Designing a minibinder against a cnidarian mitochondrial inner membrane protease subunit

The target is a mitochondrial inner membrane protease subunit from Cnidaria, or possibly one domain of it.

Target sequence: MTLFRVLYGVTAATSCLYVFGEYIAEFTMLVGPSMEPTLNNSSTENIVVTEHVTSRLRTLRRGDIVVVRSPQDPRNLVCKRITAMAGDLVDDGASGYLKVPKGHIWLLGDNQENSTDSRDYGPVPYGLVRGRVCYKVWPLSEFGKIKSPAIYEEQSLP

Starting binder sequence: MEEEEKEESEEERRRRYRRAYRRNMKEVLKEIKGRIKIFLIQLTIAIALYALGEISDKEFAFLLILAILELENIGREIKNYLEVVEANQ

Co-folded model of the target and the binder:
């Protein structure tokens, strides 16, 4: 009797936590310099809220910060900013402009001098996107909504 | 100008992109298989507890609702996999 009640409780609790993390949001610890000064600009690595609602609804926009499965190492996740979307022209270096294909996004790190991003691995399929970073929760002195560079504020129209 | 043109041909760049995305297809598929395994375990536990008479109809329904939500997550991961497959073409 008590053993089966414990099994029910554990199964229900772990399933609820799993569902919540997959549907709504989770905490993510960000490591590395690629999003400086927006993220990890201090000596303390940021912990952020990564929400899955925007990615599930396919309503991501230019300027959003996303967590994606790394095209170079699929076992790892990277955090970058969407700077261009399907149909946009982007500078692909010496070969001229590239039009972002349908179903793809163009990712750049905010720290462009120290970031491996779409300039290195090209447009990223939308299916690799895991979620959108929306809040800093650690360190507490930086708690709050993540500030965007001014250029993306002009492009983030409803 | 010629030094910038020597870095990479457009065709070589496209081949590199396709290889990277093919590796990602394998990892997404592995995640789908893992989620199916978790779903089957949860469903098995729910059915066993209900069949043994150890949980009520409401407790069983709650576990079934959670399992259905995980099945929807599996469907989402399959959509993500198909989006990567489409991009690789």
């Amino acid at each position: 009797m008590t053993l089966f009640r414990v099994l029910y409780g554990v199964t229900a609790a772990t399933s609820c936590l799993y569902v919540f993390g997959e549907y709504i949001a989770e905490f993510t610890m960000l490591v590395g310099p690629s999003m400086e000064p927006t993220l990890n600009n201090s000596s303390t690595e940021n912990i952020v809220v990564t929400e899955h609602v925007t990615s599930r609804l396919r309503t991501l926009r230019r300027g959003d910060i996303v967590v994606v499965r790394s095209p170079q190492d699929p076992r790892n996740l990277v955090c970058k900013r969407i700077t261009a979307m399907a149909g946009d022209l982007v500078d692909d270096g010496a070969s001229g402009y590239l039009k972002v294909p349908k179903g793809h996004i163009w990712l750049l790190g905010d720290n462009q001098e120290n970031s491996t991003d779409s300039r290195d691995y090209g447009p990223v399929p939308y299916g690799l996107v895991r979620g959108r970073v929306c809040y800093k929760v650690w360190p507490l002195s930086e708690f709050g909504k993540i500030k965007s560079p001014a250029i993306y504020e002009e492009q983030s129209l409803p | 100008m010629e030094e910038e043109e020597k870095e990479e041909s457009e065709e070589e760049r496209r081949r590199r992109y396709r290889r990277a995305y093919r590796r990602n297809m394998k990892e997404v598929l592995k995640e789908i298989k893992g989620r199916i395994k978790i779903f089957l375990i949860q469903l098995t536990i729910a059915i066993a507890l209900y069949a043994l008479g150890e949980i009520s109809d409401k407790e069983f329904a709650f576990l079934l609702i959670l399992a259905i939500l995980e099945l929807e997550n599996i469907g989402r991961e399959i959509k993500n996999y198909l989006e990567v497959v489409e991009a690789n073409q």

All structures and outcomes here are computed predictions, and none has been tested by experiment.

The first round makes A20M in the binder's first helix. One would expect this variant to bind the target more tightly than the starting design. Alanine only grazes target P71, whereas methionine rests against P71, Q72 and Y121. Its long, flexible side chain probably fills space that a methyl group leaves empty. Although binder Y17 stops packing against target P123, A20M becomes the baseline.

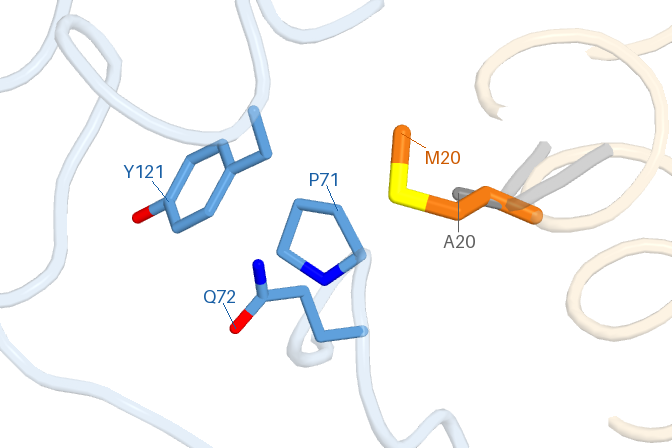
A20M beside target P71, Q72 and Y121, with the old side chain gray, the new one orange and target residues blue. These views use one predicted model apiece and draw its polar contacts as dashes; the discussion ignores those that don't recur across predictions.

Next is L63P, in the binder's second helix, and the prediction is a probable impairment. Leucine lies against target Y8 and A12, while proline hardly reaches Y8. Other contacts go too, including the hydrogen bond from binder Q42 to target S15. Proline has no backbone amide hydrogen to donate, so it likely disturbs the helix as well as removing hydrophobic surface. Leucine stays.

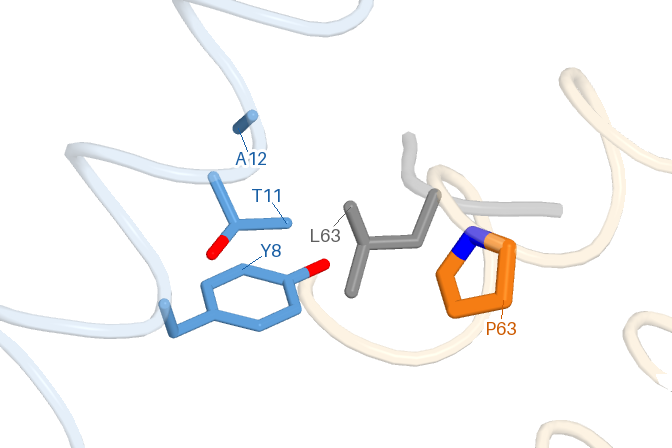
L63P with target Y8, T11 and A12.

With L69F in place, farther along that helix, the target is predicted to be engaged about as well as by the baseline. Both side chains lean on target V19 and Y23, and the backbone hydrogen bond to Y23 persists. The site seems to accept either hydrophobic shape, with the ring finding no new partner. The baseline keeps L69.

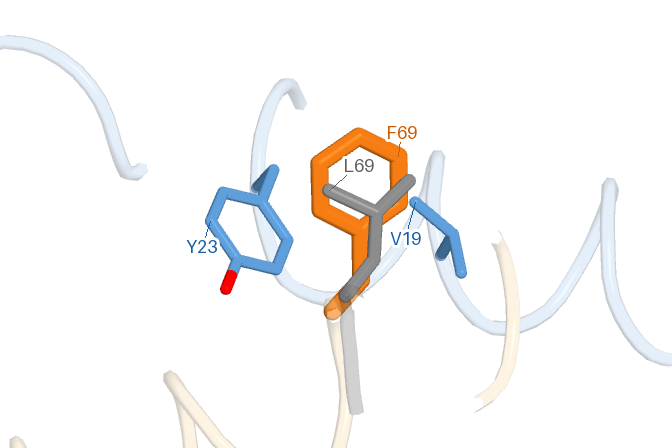
L69F beside target V19 and Y23.

Round four tries E59I, near the start of the second helix. One would expect it to bind more weakly than the baseline. Isoleucine preserves the contact with target Y8 but cannot replace glutamate's salt bridge to target R5. Binder E54 also loses its backbone hydrogen bond to R5, and binder Q42 and L49 lose contacts with target S15 and F4, respectively. The charge pair may help hold this end of the interface in position, and E59 is retained.

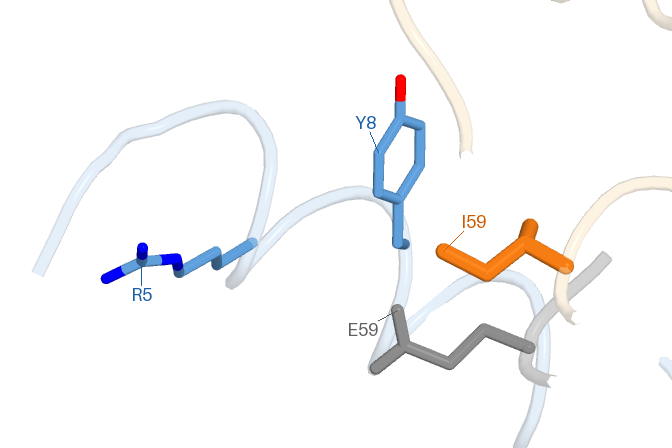
E59I with target R5 and Y8.

For N73D, also in the second helix, the forecast is a probable wash. Asparagine touches target Y23 and hydrogen-bonds to target R56. Aspartate stays against Y23 and forms a salt bridge with R56, but it also brings negative charge close to target E22. Attraction and repulsion plausibly cancel, and some packing is lost elsewhere. N73 remains.

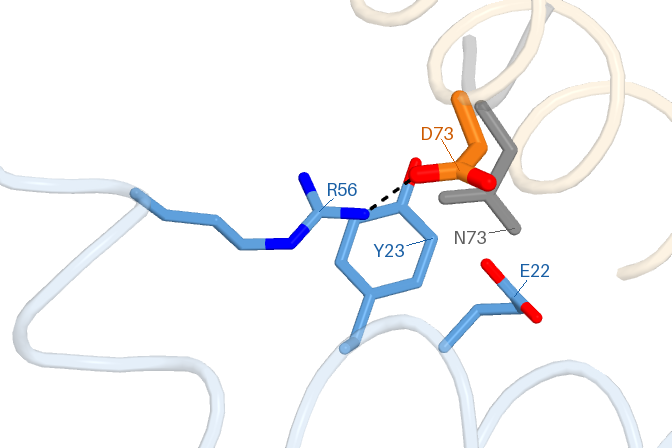
N73D among target E22, Y23 and R56.

With R76Y in place, about one helical turn onward, the target is predicted to be engaged better than by the baseline. Arginine lies against target R56, putting positive charges side by side. Tyrosine keeps that packing without the repulsion and adds a hydrogen bond to target R58. Nearby, binder N73 gains hydrogen bonds to target E22 and Y23, while binder E72 loses its bond to Y23. R76Y joins A20M in the baseline.

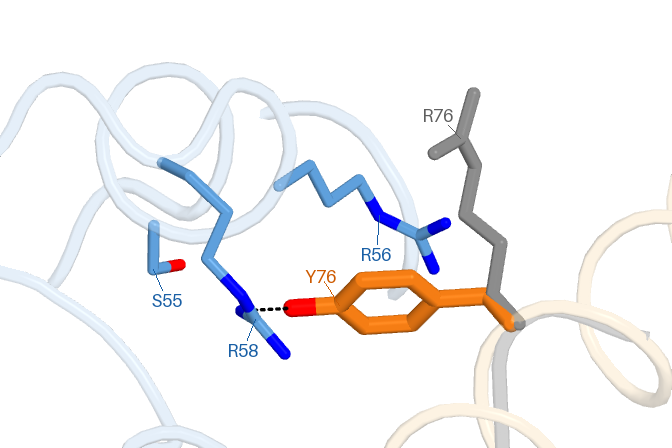
R76Y with target S55, R56 and R58.

Round seven returns to the first helix with M20W. One would expect weaker binding than with the baseline. Tryptophan meets the same target residues as methionine, P71, Q72 and Y121, so the local contacts do not explain the drop. A distant hydrogen bond from binder E70 to target Y18 disappears. Given the alanine result, the site may prefer a side chain with reach but less rigid bulk. Methionine is kept.

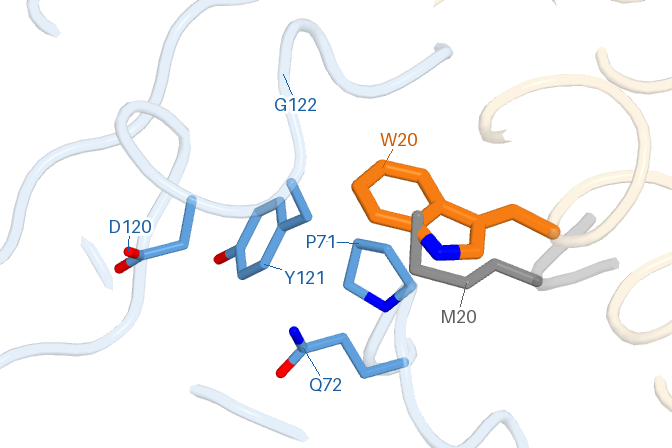
M20W with target P71, Q72, D120, Y121 and G122.

E31D, midway along the first helix, comes out of the prediction as a probable wash. Glutamate forms salt bridges with target R69 and R130, and the shorter aspartate reaches only R69. The link to R130 appears dispensable here, perhaps because binder E77 also pairs with that arginine. The baseline retains E31.

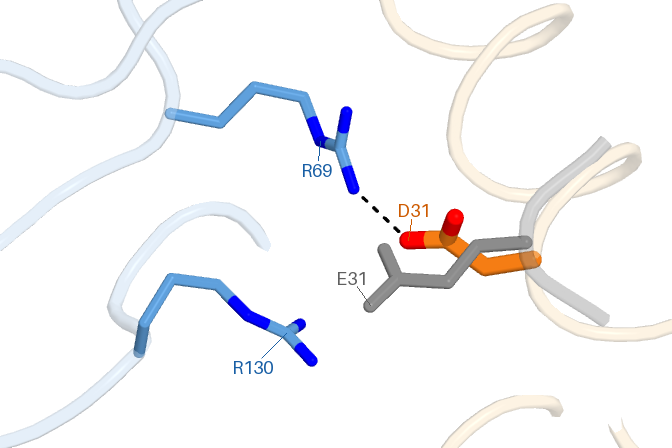
E31D beside target R69 and R130.

With Y76I in place, the modelled binder engages the target less well than the baseline does. Isoleucine still touches target R56, but its side chain cannot hydrogen-bond to target R58, and binder N73 loses its bonds to target E22 and Y23. Isoleucine is also uncharged, so neutrality alone does not seem to account for tyrosine's advantage. Y76 stays.

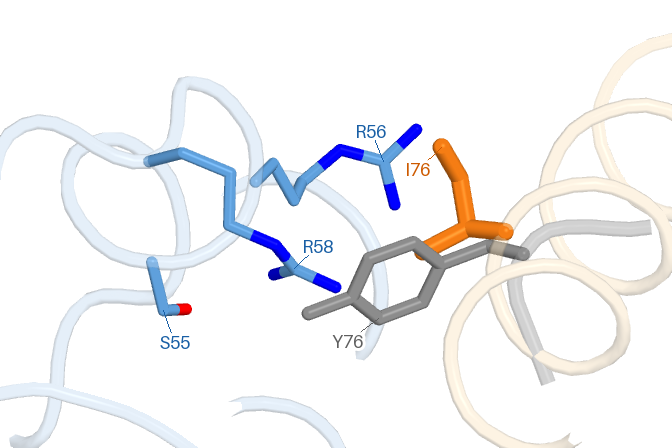
Y76I with target S55, R56 and R58.

Round ten makes K6V, near the binder's amino terminus. One would expect it to bind about as tightly as the baseline. Lysine only brushes target S95, and valine has no lasting contact with the target, so there is apparently little to lose or gain. The mutation is not carried forward.

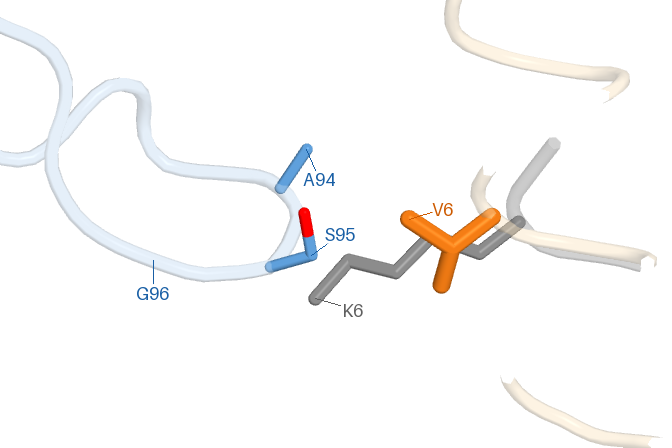
K6V with target A94, S95 and G96.

For Y76K, the computed verdict is a probable impairment. Lysine packs against target R56 but restores the like-charge pairing seen with arginine, and the hydrogen bond to target R58 goes. Binder N73 again loses its bonds to target E22 and Y23, although binder E72 regains its own to Y23. Farther off, the salt bridge from binder R13 to target D92 is lost. Tyrosine remains, possibly because it alone among the residues tried here both bonds to R58 and supports those N73 contacts.

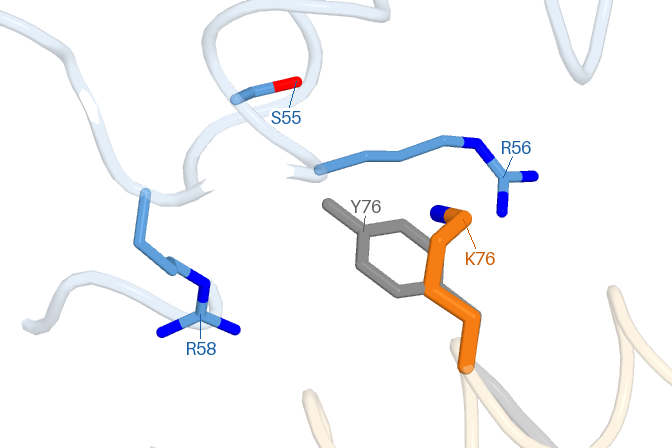
Y76K with target S55, R56 and R58.

With E72K in place in the second helix, the target is expected to be engaged about as well as by the baseline. In this background glutamate only skims target Y23, and lysine does the same. Such a marginal contact would explain why even a charge reversal is tolerated. E72 is left as it is.

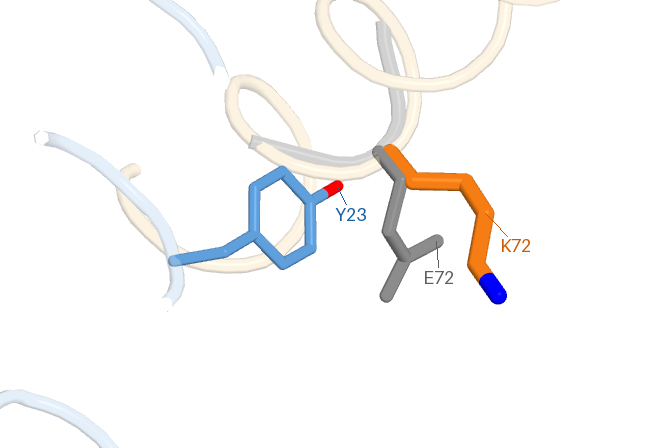
E72K beside target Y23.

Round thirteen tries E10D, early in the first helix. One would expect binding to stay close to the baseline's. Glutamate has a glancing contact with target S95, and aspartate makes no consistent contact. Elsewhere, target R75 loses its packing with binder E27 and sits near the like-charged binder K30. The bridge from binder R13 to target D92 also goes, which suggests that its loss alone does not explain the Y76K result. E10 stays.

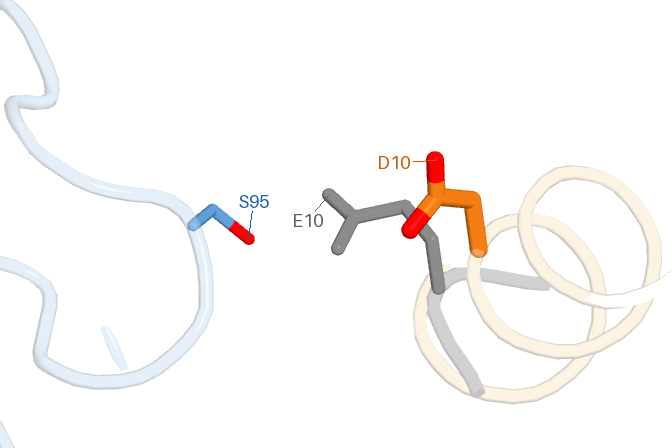
E10D with target S95.

Q42H, later in the first helix, is computed to be a probable improvement. Glutamine hydrogen-bonds to target S15, and histidine keeps that bond while also packing against the serine. Binder L63 gains contact with target T11, and binder N73 with target E22, though binder R35 and E70 lose hydrogen bonds to target Y18. A compact polar ring may fit more snugly over this small target side chain. Q42H enters the baseline.

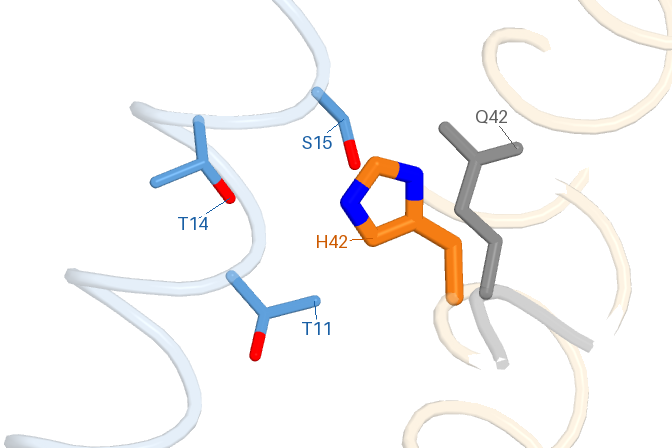
Q42H with target T11, T14 and S15.

With E70L in place in the second helix, predicted engagement of the target is about level with the baseline's. Glutamate rests on target Y18, and leucine reaches both Y18 and V19. However, binder H42 no longer packs against target S15, nor binder L63 against target T11. The new hydrophobic contact may be offset by these losses, and E70 is kept.

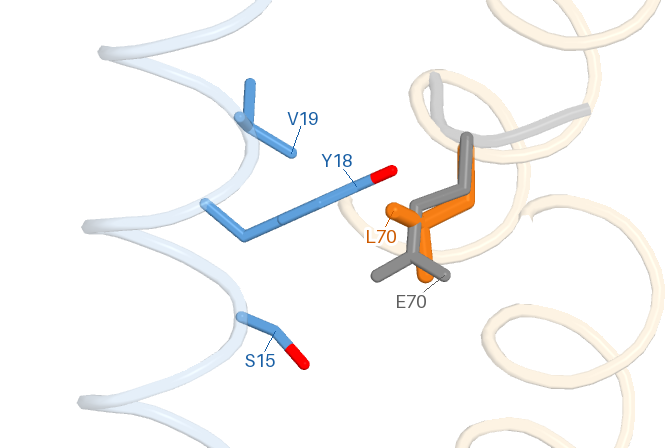
E70L with target S15, Y18 and V19.

The best design overall carries A20M, Q42H and R76Y. It is predicted to be far better than the start, and its interface is modelled with confidence.

Final binder sequence: MEEEEKEESEEERRRRYRRMYRRNMKEVLKEIKGRIKIFLIHLTIAIALYALGEISDKEFAFLLILAILELENIGYEIKNYLEVVEANQ

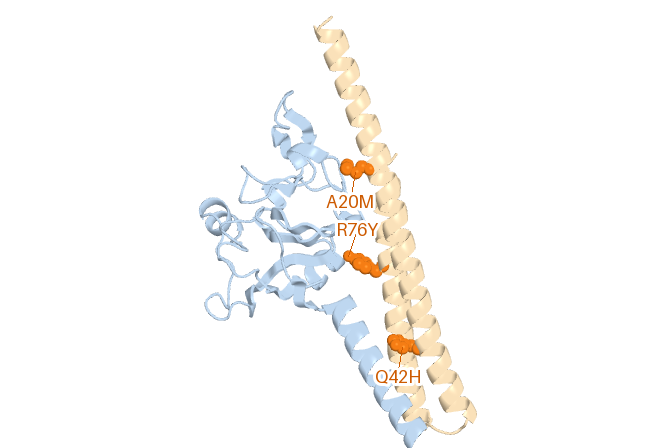
The whole final complex, with the target pale blue, the binder pale orange and the side chains that differ from the start as orange spheres.

The predictions favor a binder that covers the target's helix from F4 to Y23 with hydrophobic side chains, here I45, L49, F62, L63, L66 and L69. Of these, only positions 63 and 69 are varied: leucine outperforms proline at 63, and phenylalanine serves as well as leucine at 69. Along the same stretch, they favor glutamate at binder position 59 to pair with target R5, and histidine at 42 to both bond to and pack against target S15. Elsewhere they prefer flexible methionine at binder position 20, against target P71, Q72 and Y121, and tyrosine at 76, where a neutral ring with a hydroxyl suits target R56 and R58.

The binder substitutions the predictions disfavor are proline at 63, isoleucine in place of the acid at 59, a very small or very bulky residue at 20, and a positive charge or isoleucine at 76. The mutations tried at binder positions 6, 10, 31, 70, 72 and 73 make little predicted difference, apparently because the contacts involved are marginal, dispensable or traded for others.